# Fitting a minibinder to an Amycolatopsis NUDIX protein

A tryptophan on a β-strand marked this site on a NUDIX domain-containing protein from Amycolatopsis, with a helix and loops close by. The binder was a 91-residue helical miniprotein. Every structure and outcome here reflects a computer prediction, and none was measured in a lab.

Target sequence: MPDEWFVAADGRRRWGRYGAAGILAATRPPRRVLLVRRAGWVHGGRGQWSIPGGALLAGETAIEAAAREFAEEMGSLPAWHPLDRYVDDVVPGEWSYTTILAECADQPDYSATLSDEHDEHVWAPVDEARRMDLFAPFARVLPRLLATLDVRSGR

Starting binder: MSERAREGARAREELQAIARRRGLDPEGGLFLVALVELAKIRDRPREEGVMSPRAARAFEETIEASYVSIDAFLEGFAAFRRLVEEEAARR

A model of the two together, with the target as the first chain:
Amino acid sequence: MPDEWFVAADGRRRWGRYGAAGILAATRPPRRVLLVRRAGWVHGGRGQWSIPGGALLAGETAIEAAAREFAEEMGSLPAWHPLDRYVDDVVPGEWSYTTILAECADQPDYSATLSDEHDEHVWAPVDEARRMDLFAPFARVLPRLLATLDVRSGR
Amino acid sequence: MSERAREGARAREELQAIARRRGLDPEGGLFLVALVELAKIRDRPREEGVMSPRAARAFEETIEASYVSIDAFLEGFAAFRRLVEEEAARR
Repeated sequence: MPDEWFVAADGRRRWGRYGAAGILAATRPPRRVLLVRRAGWVHGGRGQWSIPGGALLAGETAIEAAAREFAEEMGSLPAWHPLDRYVDDVVPGEWSYTTILAECADQPDYSATLSDEHDEHVWAPVDEARRMDLFAPFARVLPRLLATLDVRSGR
Repeated sequence: MSERAREGARAREELQAIARRRGLDPEGGLFLVALVELAKIRDRPREEGVMSPRAARAFEETIEASYVSIDAFLEGFAAFRRLVEEEAARR
């Protein structure tokens, strides 16, 4: 069946009945994180920075959805492995956003392959990432994501 | 070394060989190749249309192991693959 809107318990319409997922891709220390700027024509968060991601398909795990959406939006996956995940239970029991924290062996330049949903990308030092004009849902979880990356860095 | 760890090591070698054939770096591409191959096993046609409860649990454990380490993931991958193959052979 195709993806569809549904009304969650909080009264809001959500795209993707099965939730959504994305990847916060980070280099080895000193950490840089991959951020993408939302294109000026997208609905919500125009020109603001976030991570690649999107809705889960039926039967898809969050890590599969995050990888698929990353490849579609960036053109390829980097050499990476996951370190952890963070589940934001936006509507408990009904809709969540899962962020995969991933460590990358490389820093590909996506300038030639970035999809038109985003107009720029950057591998930003974590201190600079905190100061960027971030898409609000991402901004709210970023401190937890960075704390998790810090724990994984030396241990 | 445990048999589980030996099976994980064999899976690593097999998946690295797949990565090389596809023109990927065998270390950097390992997780991606493993994830794709895992999904292929999950999605194989079955007479009942779905995985057994035991296979479904093994798949879930493998996904959870990926957040622990690549070695734990590969051990889970090998165990899941073996279980699916064993269940298919009983028919």

Each mutant carried one swap in the parent, meaning the best binder so far, and was compared with it. Both chains had an I63 and an E64, so watch which chain is meant.

## The strand face and the target's helix

Mutant Y67I had lower predicted affinity than the parent. Y67, on the binder's third helix, had lain across target I63, P82, D84, R85 and I100, and the mutant found no reliable pose. Isoleucine is hydrophobic too, but probably could not cover that patch as a broad ring did.

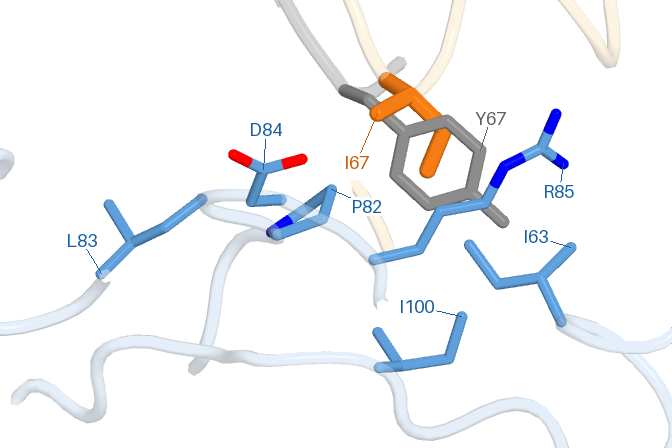
Y67I near target I63, P82, D84, R85 and I100, with the old side chain gray, the new one orange and target residues blue. The close-ups each come from a single predicted structure, whose polar contacts are dashed; the text counts only contacts that most of the models share.

With A39E included, the binder was predicted to fall far below the parent. A39, on the second helix, had only grazed target E64. The mutant had no dependable placement, plausibly because it set one negative charge beside another.

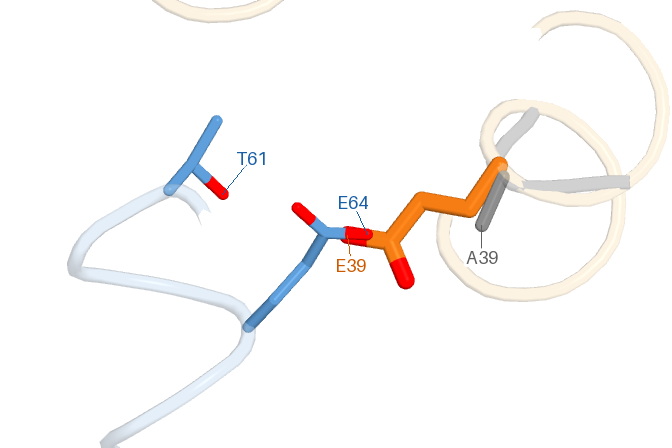
A39E, laid onto the parent's pose, near target T61 and E64.

L35W on the binder decreased computed affinity sharply. L35, also on the second helix, had rested against target E64, and with tryptophan no convincing complex formed. The large indole was probably too bulky there.

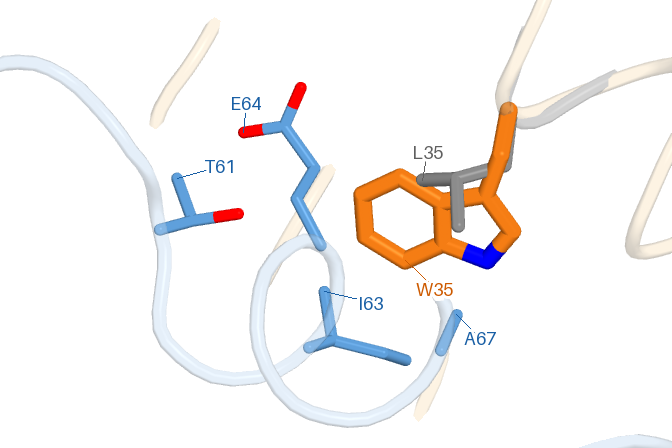
L35W, laid onto the parent's pose, near target T61, I63, E64 and A67.

The R42H swap severely compromised predicted affinity. Further along that helix, R42 had formed a salt bridge with target E64. Histidine is shorter and mostly neutral, which may explain why the mutant never settled into a clear pose.

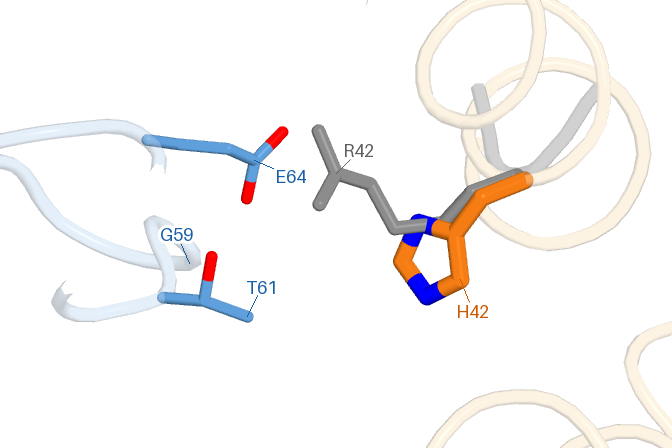
R42H, laid onto the parent's pose, near target G59, T61 and E64.

For mutant F31R, modelled affinity was far lower than the parent's. F31, early in the second helix, had nestled against target I63, W80 and P82. The mutant's placement was uncertain, suggesting that a long, positive side chain suited this largely nonpolar patch poorly.

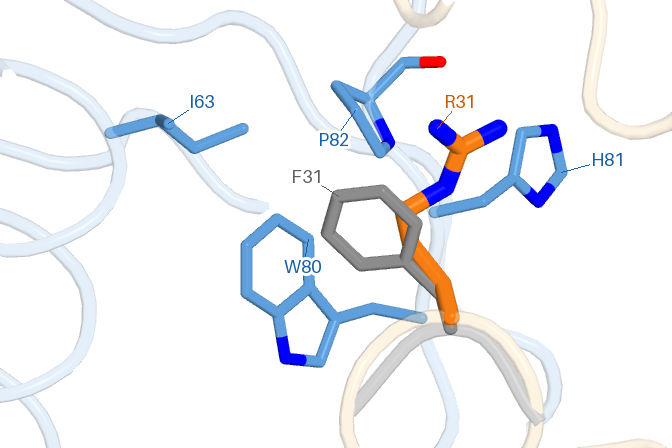
F31R, laid onto the parent's pose, near target I63, W80, H81 and P82.

A binder carrying R42V was expected to underperform the parent badly. Valine has neither the reach nor the charge to replace the salt bridge to target E64, and no trustworthy pose emerged.

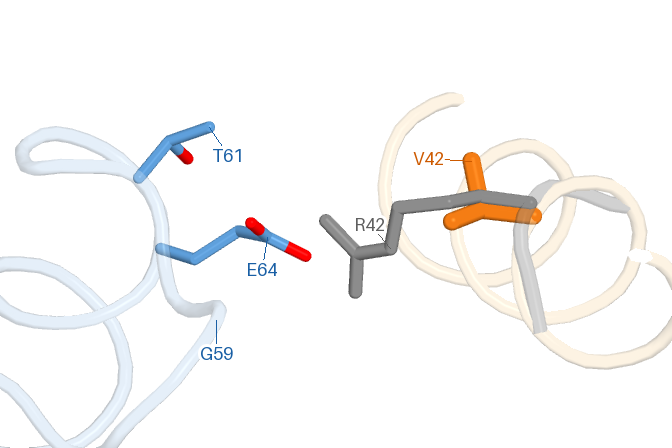
R42V, laid onto the parent's pose, near target G59, T61 and E64.

## Around target P82 and W80

S66A increased predicted affinity over the parent. S66, on the binder's third helix, had brushed target I63 and P82, while A66 brushed only P82. Such light contacts explained little, though alanine favors helices and spares a hydroxyl from sitting beside nonpolar groups. This mutant became the parent.

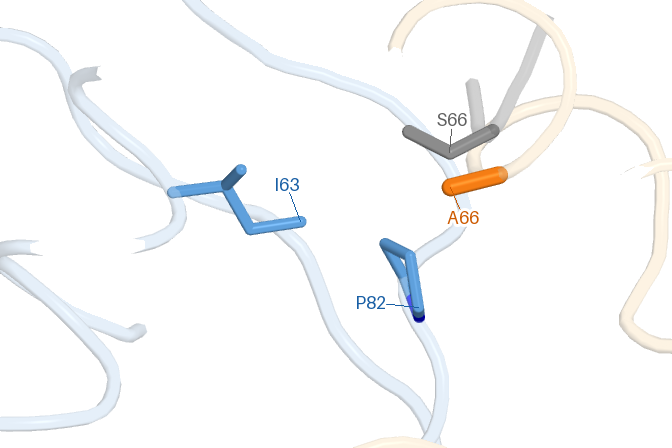
S66A near target I63 and P82.

The L32T swap boosted modelled affinity. In the parent's second helix, L32 had leaned on target P78 and W80. T32 sat against L77 and hydrogen-bonded to W80 and the backbone of P78, while binder R46 gained packing and a backbone hydrogen bond at target G59. Threonine's mix of methyl and hydroxyl apparently suited this edge, and it was kept alongside A66.

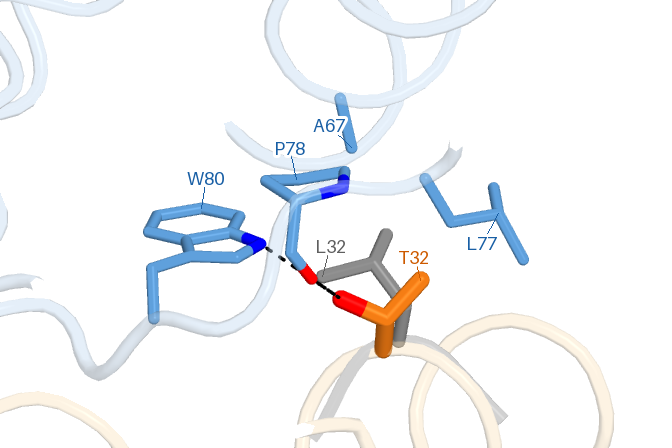
L32T near target L77, P78 and W80.

Mutant G28N came out far below the parent in predicted affinity. G28, in the loop before the second helix, had made a backbone-to-backbone hydrogen bond with target W80. The mutant lacked a credible pose, perhaps because a side chain obstructed that close approach.

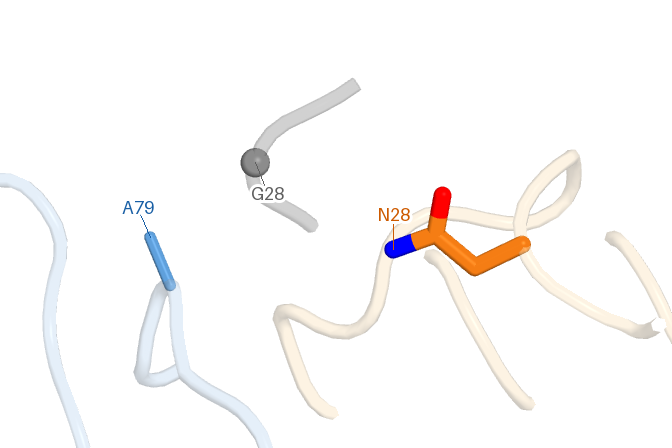
G28N, laid onto the parent's pose, near target A79.

## The binder's second and third helices

With L35F present, the binder was predicted to trail the parent widely. L35 had fitted against target I63 and E64, whereas the mutant could not be placed with confidence. As with tryptophan, an aromatic ring seemed too large for this space.

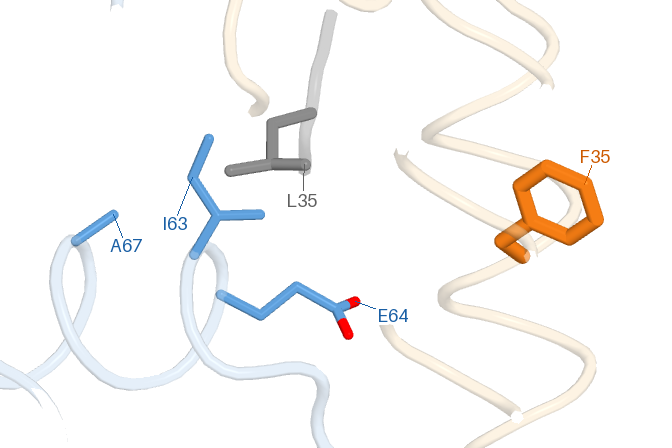
L35F, laid onto the parent's pose, near target I63, E64 and A67.

F31L decreased computed affinity. Leucine kept the contacts with target W80 and P82 but lost target I63. Binder L35 also left target E64, and R46 left G59, although R42 gained a hydrogen bond to that glycine's backbone. A smaller hydrophobe apparently replaced the ring only in part.

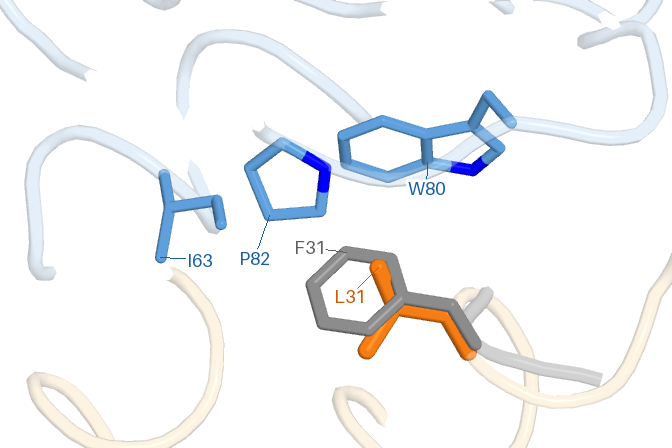
F31L near target I63, W80 and P82.

The Y67N swap heavily compromised predicted affinity. In this parent, Y67 had covered target P82, D84 and R85. Small, polar asparagine offered little surface for that job, and the pose became unreliable.

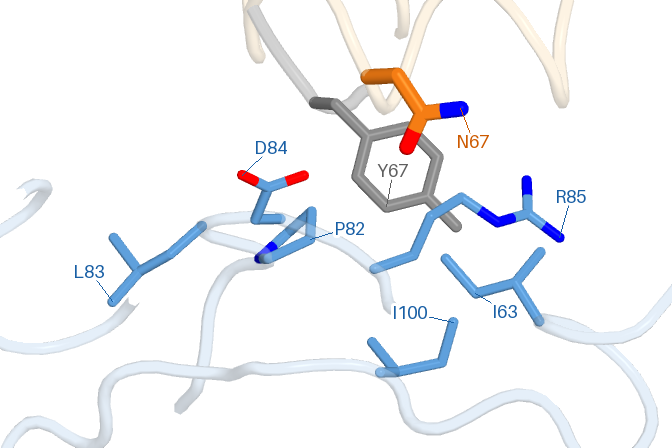
Y67N near target I63, P82, D84, R85 and I100.

For mutant Y67K, expected affinity was much lower than the parent's, again without a well-defined complex. Lysine might in principle pair with target D84, but it would also face R85. All three replacements for Y67 lacked its flat ring, the likeliest shared cause.

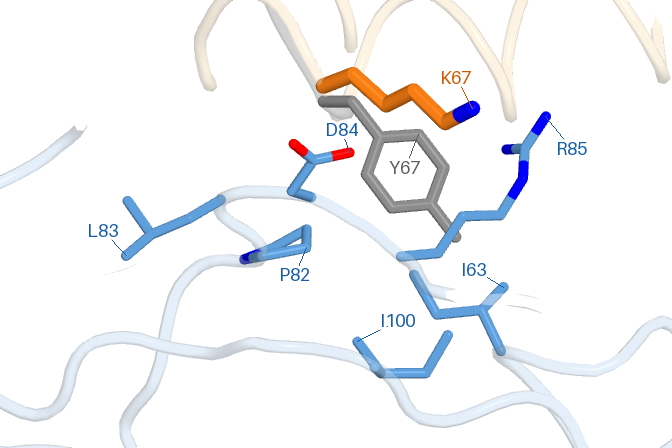
Y67K, laid onto the parent's pose, near target I63, P82, D84, R85 and I100.

With R42Y in place, the binder was predicted to underperform the parent. The salt bridge to target E64 gave way to a glancing touch on G59, and binder L35 and R46 lost their contacts with target E64 and G59, respectively. Binder F31 reached target H81 and binder I63 reached target T61, but these gains apparently did not make up for the lost charge pair.

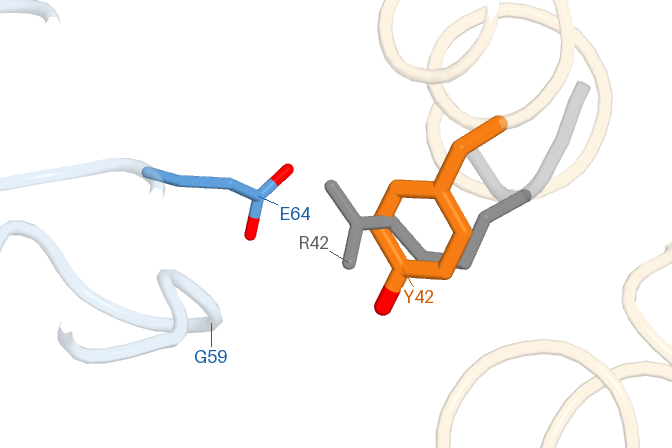
R42Y near target G59 and E64.

F31E left modelled affinity about level with the parent's. E31 lost target I63 but lay against W80, H81 and P82 and hydrogen-bonded to H81. Binder Y67 picked up target I63, while binder L35 lost target E64. The new hydrogen bond may have offset the missing ring, a compensation not seen with leucine or arginine. The parent kept F31.

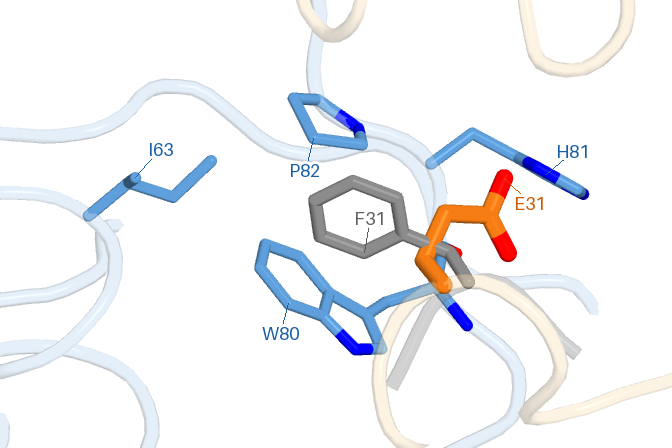
F31E near target I63, W80, H81 and P82.

## The binder's first helix and the rim of the site

The R10E swap greatly boosted predicted affinity. Neither R10 nor E10, on the binder's first helix, touched the target consistently, so contacts did not explain the gain. The charge reversal may have acted through the binder's own fold or its overall electrostatics. E10 joined T32 and A66 in the parent.

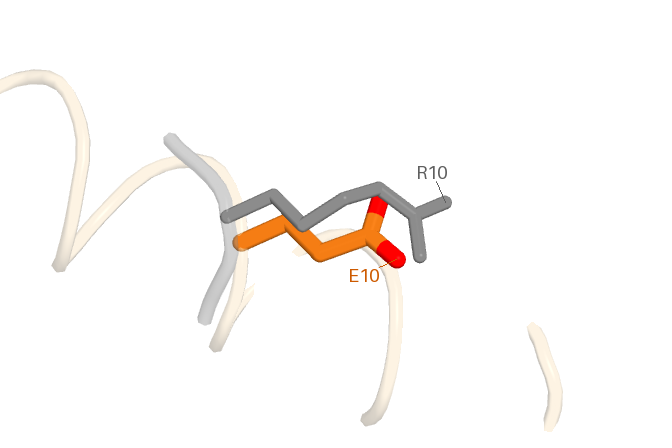
R10E, with no target residue close enough to be drawn.

Mutant I63L was similar to the parent in computed affinity. On the binder's third helix, I63 had met target I63, and leucine touched both that residue and T61. Meanwhile binder F59 lost target T61, and binder Y67 lost target I100. The trade looked even, and isoleucine stayed.

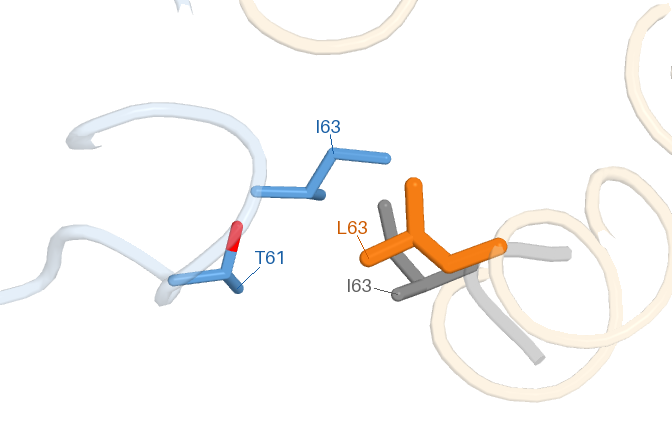
Binder I63L near target T61 and I63.

A binder bearing G28S was predicted to fall far short of the parent. Here G28 had only skimmed target P78, A79 and W80. Serine pressed on A79 and the pose shifted, with binder L35 losing target I63 and binder Y67 losing target I100. Together with asparagine, this suggested that the loop had little room for a side chain.

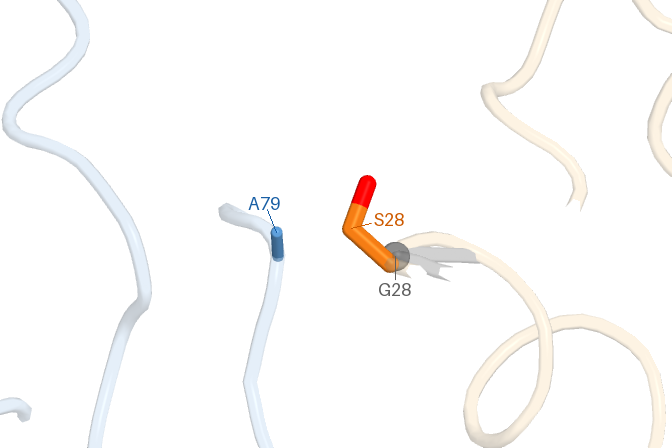
G28S near target A79.

## What this target wants

The best design combined R10E, L32T and S66A. Its modelled interface was confident, and its predicted affinity was far above that of the starting binder.

Final binder: MSERAREGAEAREELQAIARRRGLDPEGGLFTVALVELAKIRDRPREEGVMSPRAARAFEETIEAAYVSIDAFLEGFAAFRRLVEEEAARR

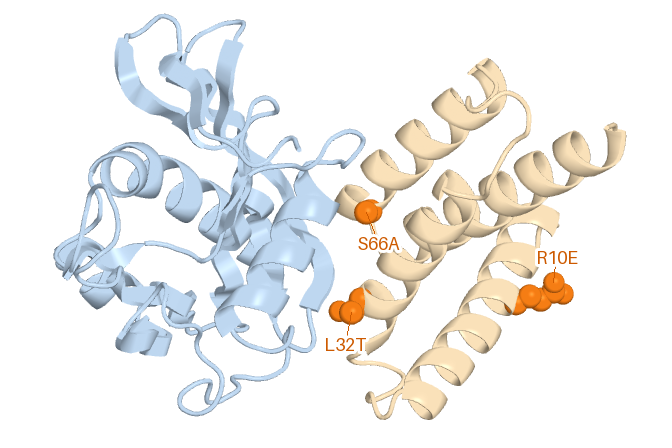
The whole final complex, with the target pale blue, the binder pale orange and side chains that differ from the start as orange spheres.

The predictions favored a nonpolar center flanked by charge pairs. Binder Y67 spread its ring over target I63, P82, D84, R85 and I100. Binder F31 covered target I63, W80 and P82, though glutamate did about as well there, perhaps by bonding to H81. Binder position 35 favored a medium aliphatic side chain against target I63 and E64, and position 63 accepted isoleucine or leucine. Binder F59 added packing on target T61, but was not varied.

Of the salt bridges, binder R42 to target E64 appeared to need arginine's length and charge, while binder E64 to target R85 went untested. At the edges, the predictions favored binder T32 bonding to target W80, alanine at 66 and glycine at 28. Away from the interface they favored glutamate at 10, for reasons the contacts left open.

In the binder, they argued against aromatic bulk at 35, an acid at 39 beside target E64, arginine or leucine at 31, a side chain at 28, and giving up R42 or the ring of Y67.